# A nanobody against an Hpt domain

The target, an Hpt domain-containing protein from Desulfobacterales: MTDTKNKKEMGQPVFDYEDFLDRIDGDVVLLKEVIEIFLKDTPVLMADLYSAIKSGDTEAVERAAHTLKGATANISAKRMQSLSQHIQLALKEDDVTGLESFIGHFKENFKKLDQVLRDYLV

The starting binder, a 118-residue nanobody: EVQLVESGGGLVQPGGSLRLSCAASDYTSSINAMGWYRQAPGKGREFVAAIARDGFTDYADSVKGRFTISRDNSKNTVYLQMNSLRAEDTAVYYCAAAKGIGSEVDYWGQGTQVTVSS

The site spans a target loop, K7 to Q12, and a helical surface that includes S82, H86 and H105. The binder's framework and CDR3 hold the loop, while CDR2 and CDR3 reach the helices. Numbering is sequential along each chain and follows no antibody scheme.

The effect of each swap, like every structure here, is computed rather than measured. Each mutant is built from, and compared with, the baseline, the best design so far.

## 1. A33V and G35F

Binder A33 and G35, in CDR1, only graze target M10. Put simply, these swaps are predicted to make the binder stick far less tightly, and both are dropped. No reliable pose emerges. Added bulk may crowd the methionine, though neither swap is tested alone.

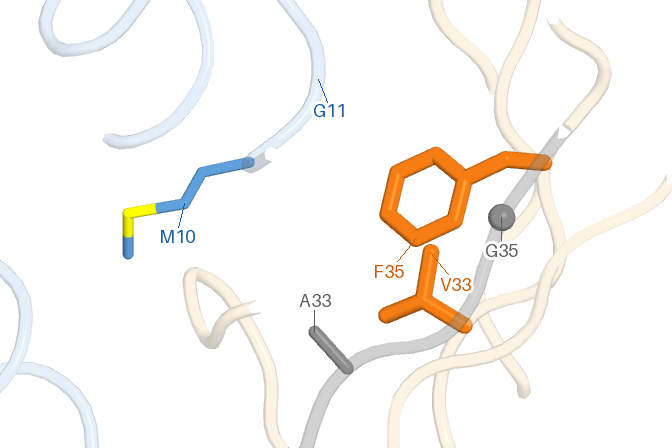
A33V and G35F near target M10 and G11, with old side chains gray, new ones orange and target residues blue. Dashes in these pictures mark polar contacts in a single prediction; only those that persist from model to model count as bonds in the text.

## 2. I101L

Binder I101, in CDR3, rests against target R79, and its backbone hydrogen-bonds to target N109. The mutant is expected to bind worse, so isoleucine stays. Leucine loses both contacts and merely brushes target M10. Since the two residues are isomers, the position of the branch probably matters.

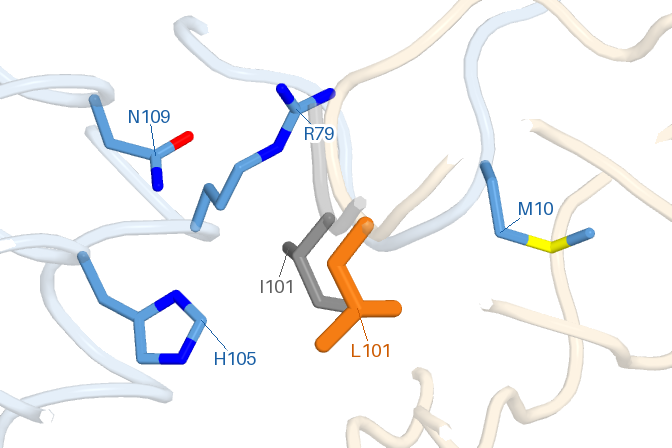
I101L with target M10, R79, H105 and N109.

## 3. Y59F and G100W

Binder Y59, in CDR2, makes a backbone hydrogen bond to target Q12, and G100, in CDR3, skims target M10. Should the binder carry both swaps, its predicted affinity rises, and this mutant becomes the baseline.

F59 keeps the backbone bond, while W100 lies against target F102 and H105. Binder D54 shifts its hydrogen bond from target H105 to H86. The new aromatic packing is a plausible cause, but the swaps are not separated.

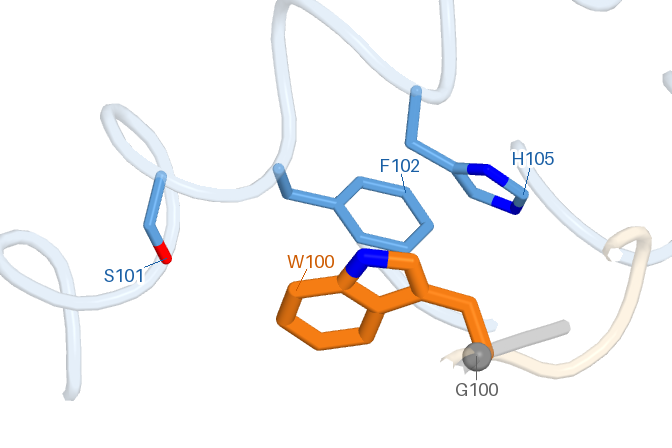
G100W with target S101, F102 and H105, the old binder laid onto the new pose.

## 4. G35E and F56I

Binder G35 lightly touches target M10, and F56, in CDR2, covers target S82, Q85, H86 and L89. The mutant's modelled grip is far looser, and the baseline stands. No dependable pose is found. Glutamate may be too large or too polar beside methionine, or isoleucine may cover the helix poorly.

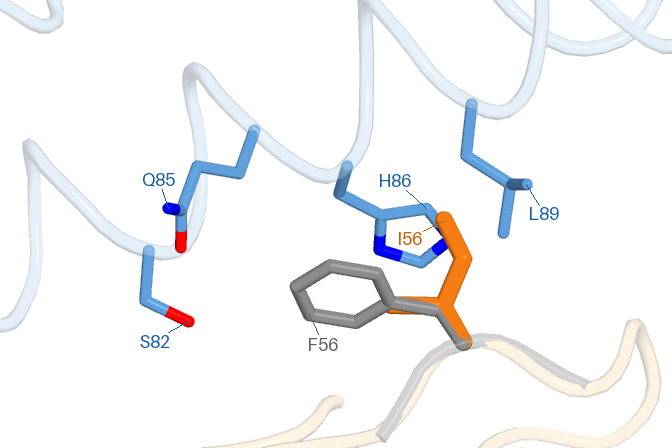
F56I with target S82, Q85, H86 and L89, the mutant laid onto the earlier pose.

## 5. V105P

Binder V105, in CDR3, contacts target K8 and M10 and shares a backbone hydrogen bond with K8. In short, the swap leaves predicted binding about the same and is not kept.

Proline, which has no backbone NH, loses the bond and touches both residues only faintly. New contacts, including one from binder F47 to target M10, may compensate.

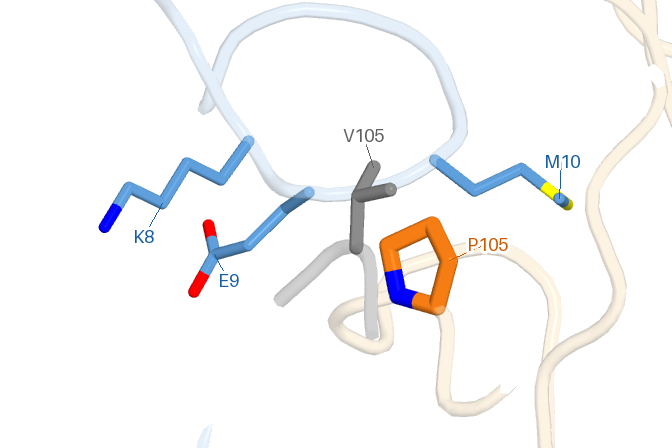
V105P with target K8, E9 and M10.

## 6. V105L

Leucine now replaces the same binder valine against target K8 and M10. This mutant is computed to bind far worse and is discarded.

L105 keeps the backbone bond and adds target E9, while binder Y37 loses its packing on target K8. The longer side chain may disturb the loop's seating, but the contacts do not explain so large a fall.

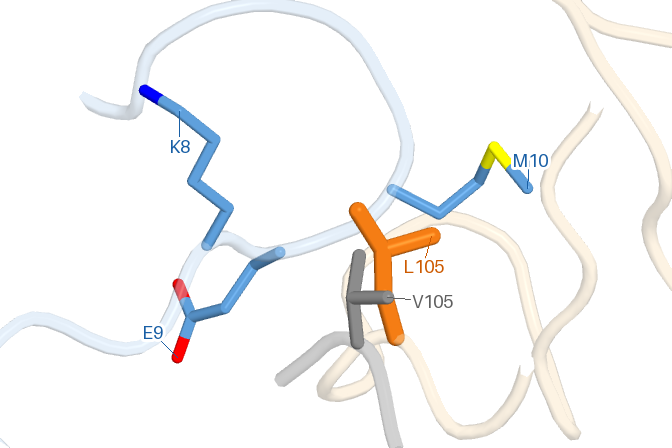
V105L with target K8, E9 and M10.

## 7. A52L and S103D

Binder A52, in CDR2, grazes target H86, and S103, in CDR3, pairs backbones with target M10. With these swaps, affinity is expected to rise, making a new baseline.

L52 finds no steady partner, and D103 keeps the pairing despite lying near the like charge of target E108. Binder A33 now packs against target M10, and F47 against target Q12. The benefit may therefore be indirect, and neither swap can claim it alone.

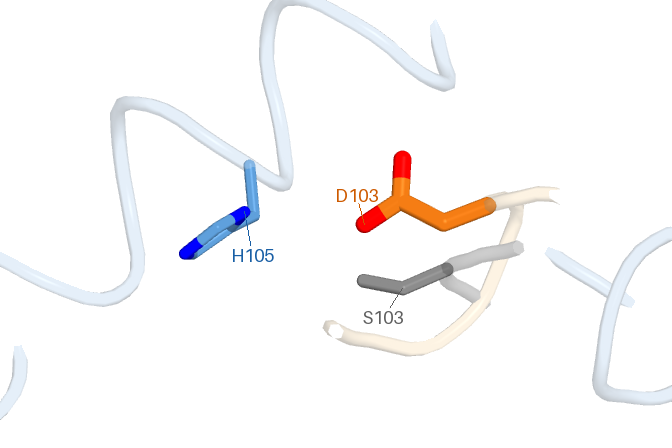
S103D with target H105.

## 8. F56Q and E104W

Binder F56 lies on target S82 and H86, and E104, in CDR3, forms a salt bridge with target K7. The predicted hold is much weaker, so neither swap survives. The complex has no trustworthy pose. Losing the ring, losing the charge or adding tryptophan's bulk could each contribute.

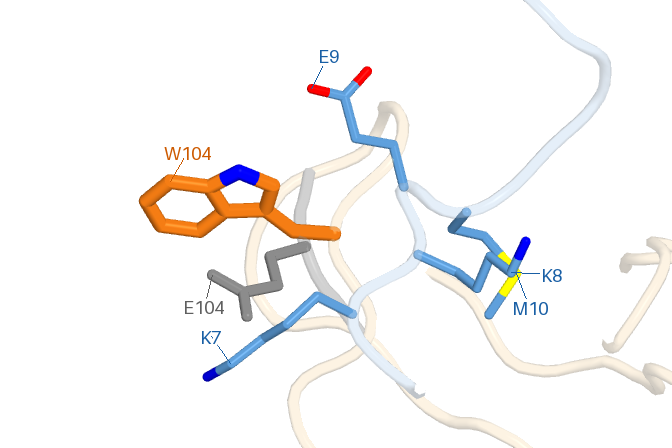
E104W with target K7, K8, E9 and M10, the mutant laid onto the earlier pose.

## 9. A50V

Binder A50, in CDR2, sits against target M10. Simply put, the swap is predicted to make the binder stick more tightly, and it joins the baseline.

Valine keeps the same partner, and its two extra methyl groups probably fit the nonpolar methionine more snugly. The gain comes even though binder I101 loses its hydrogen bond to target N109.

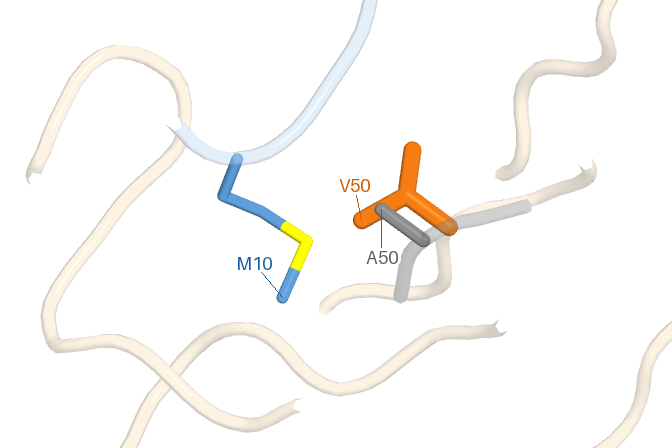
A50V with target M10.

## 10. G102R and D103A

Binder G102 and D103, in CDR3, both pair backbones with target M10, and the G102 backbone also bonds to target K112. The mutant is expected to bind far worse and is set aside.

No convincing pose results. Glycine may permit a shape or close approach that arginine cannot, although D103A could share the blame.

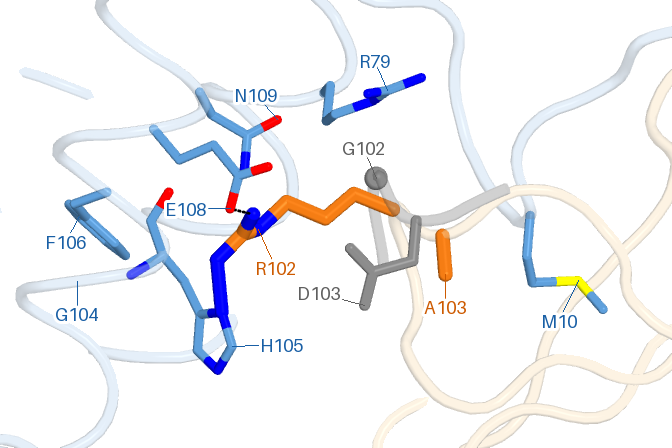
G102R and D103A with target residues including M10, R79, H105, E108 and N109.

## 11. F56Q and D58Y

Binder F56 contacts target Q85, H86 and L89, while D58, also in CDR2, hydrogen-bonds to target Q12 and S82. Should the binder carry this pair, its computed affinity holds roughly steady, and the baseline is retained.

Q56 takes over hydrogen bonding to target S82, and Y58 lies against target Q12, P13 and K78. The two positions appear to trade polar and aromatic roles, so F56Q is tolerable in at least this setting.

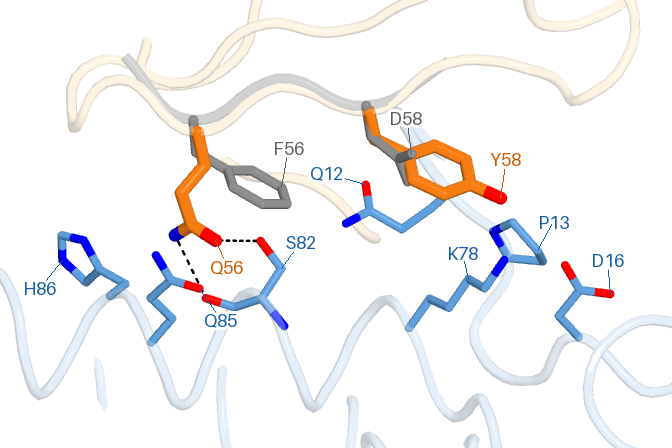
F56Q and D58Y with target Q12, P13, K78, S82, Q85 and H86, the old binder laid onto the new pose.

## 12. E104Q

In the present baseline, binder E104 only brushes target K7, K8 and E9. The mutant's predicted grip is about as tight as before, and the swap is not adopted. Glutamine makes the same faint contacts, suggesting that the charge contributes little here.

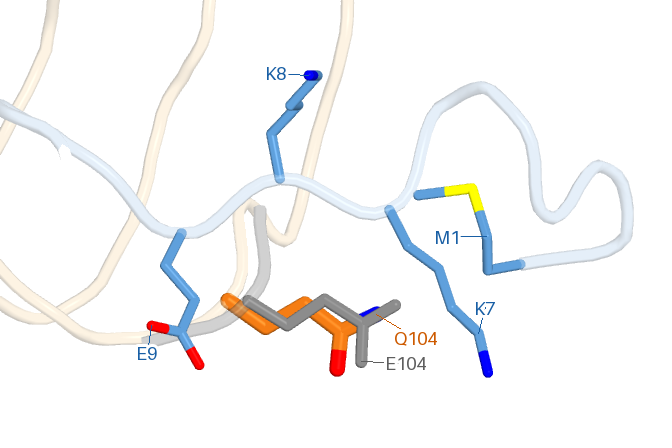
E104Q with target M1, K7, K8 and E9.

## 13. V50A and W100S

Binder V50 touches target M10, and W100 leans on target H86 and H105. Together the swaps are predicted to make the binder stick less tightly, and both are rejected.

A50 still meets the methionine, but S100 only skims target M10 and H105. Lost aromatic packing may matter, although undoing A50V could explain the decline by itself.

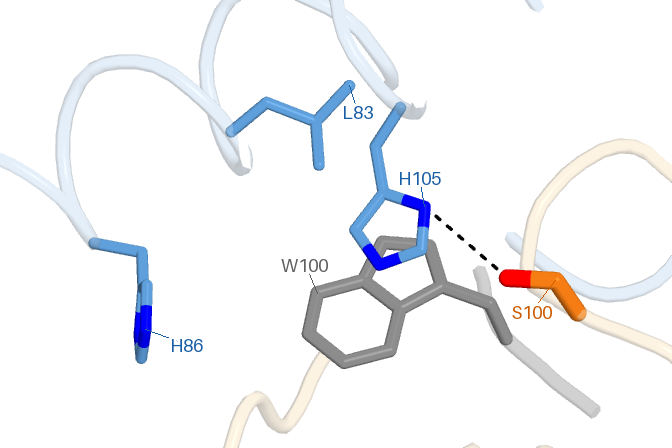
W100S with target L83, H86 and H105.

## 14. V105D

Binder V105 still packs against target K8 and M10 and bonds to the K8 backbone. Modelled binding is worse for this mutant, so valine remains.

Aspartate makes no lasting contact, even with the lysine nearby. Taken with the proline and leucine results, this suggests a position suited to compact, nonpolar side chains.

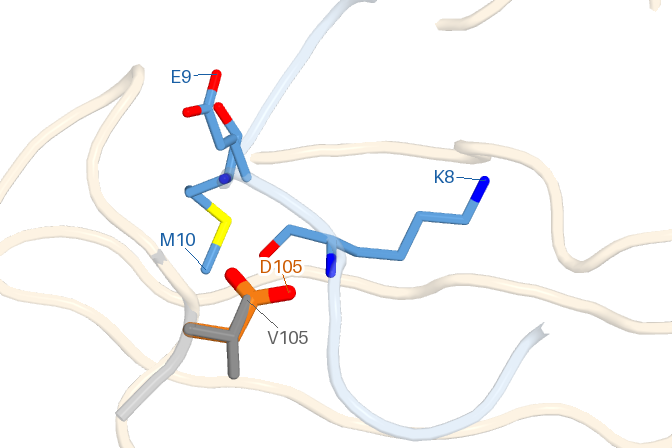
V105D with target K8, E9 and M10.

## 15. A33S and A98V

Binder A33, in CDR1, and A98, in CDR3, both press against target M10. With both swaps, expected affinity falls steeply, and the alanines stay. No pose can be assigned with confidence. A hydroxyl may suit this nonpolar pocket poorly, or valine may overfill it.

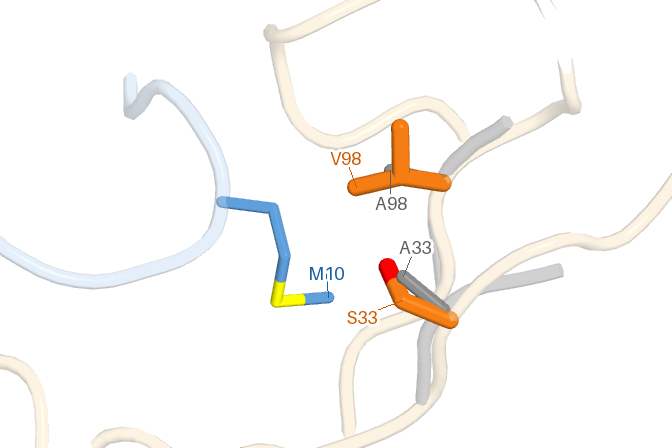
A33S and A98V with target M10, the mutant laid onto the earlier pose.

## 16. D54Y and D58L

In CDR2, binder D54 hydrogen-bonds to target H86, and D58 to target Q12 and S82. The mutant's predicted grip is far looser, and the baseline is unchanged.

Y54 rests on target D95 and L58 on target S82, with those hydrogen bonds gone, and binder F56 leaves target H86. The earlier D58Y mutant had Q56 to bond with S82, and the lack of such a substitute may contribute here.

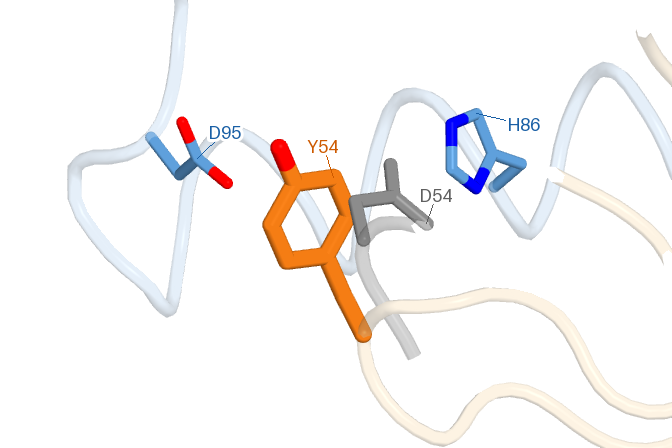
D54Y with target H86 and D95.

## What the target wants

The best design is mutant 9, which carries A50V, A52L, Y59F, G100W and S103D. It is predicted to bind far better than the start, with a confidently modelled interface.

Its sequence: EVQLVESGGGLVQPGGSLRLSCAASDYTSSINAMGWYRQAPGKGREFVAVILRDGFTDFADSVKGRFTISRDNSKNTVYLQMNSLRAEDTAVYYCAAAKWIGDEVDYWGQGTQVTVSS

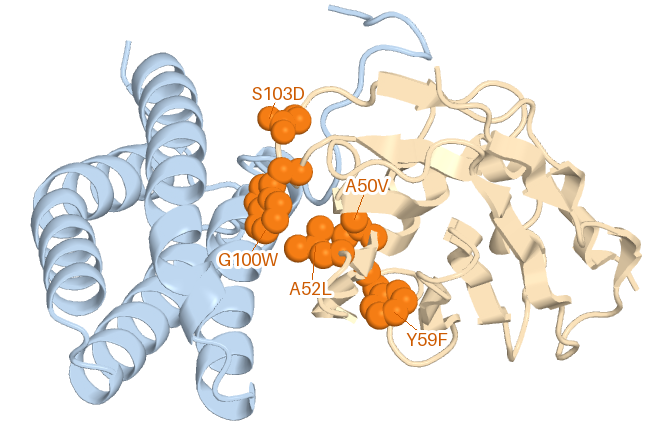
The final complex, target pale blue and binder pale orange, with side chains that differ from the start as orange spheres.

The predictions favor a close, nonpolar fit around target M10: valine at binder positions 50 and 105, with small residues at 33, 35 and 98. They also favor keeping glycine at 102, whose backbone joins that of 103 in holding the methionine's backbone. Framework Y37, R45, F47 and W108 contact the same target loop but are untested.

On the helices, the favored binder has isoleucine at 101, tryptophan at 100 against target H86 and H105, and aspartate at 54 bonded to H86. Positions 56 and 58 appear to work with one aromatic residue and one hydrogen-bonding residue, in either of the arrangements tried.

The predictions argue against leucine or aspartate at binder 105 and leucine at 101. With less certainty, because the evidence comes from paired swaps, they discourage bulk at 33, 35, 98 and 102 and the removal of both CDR2 aspartates, D54 and D58.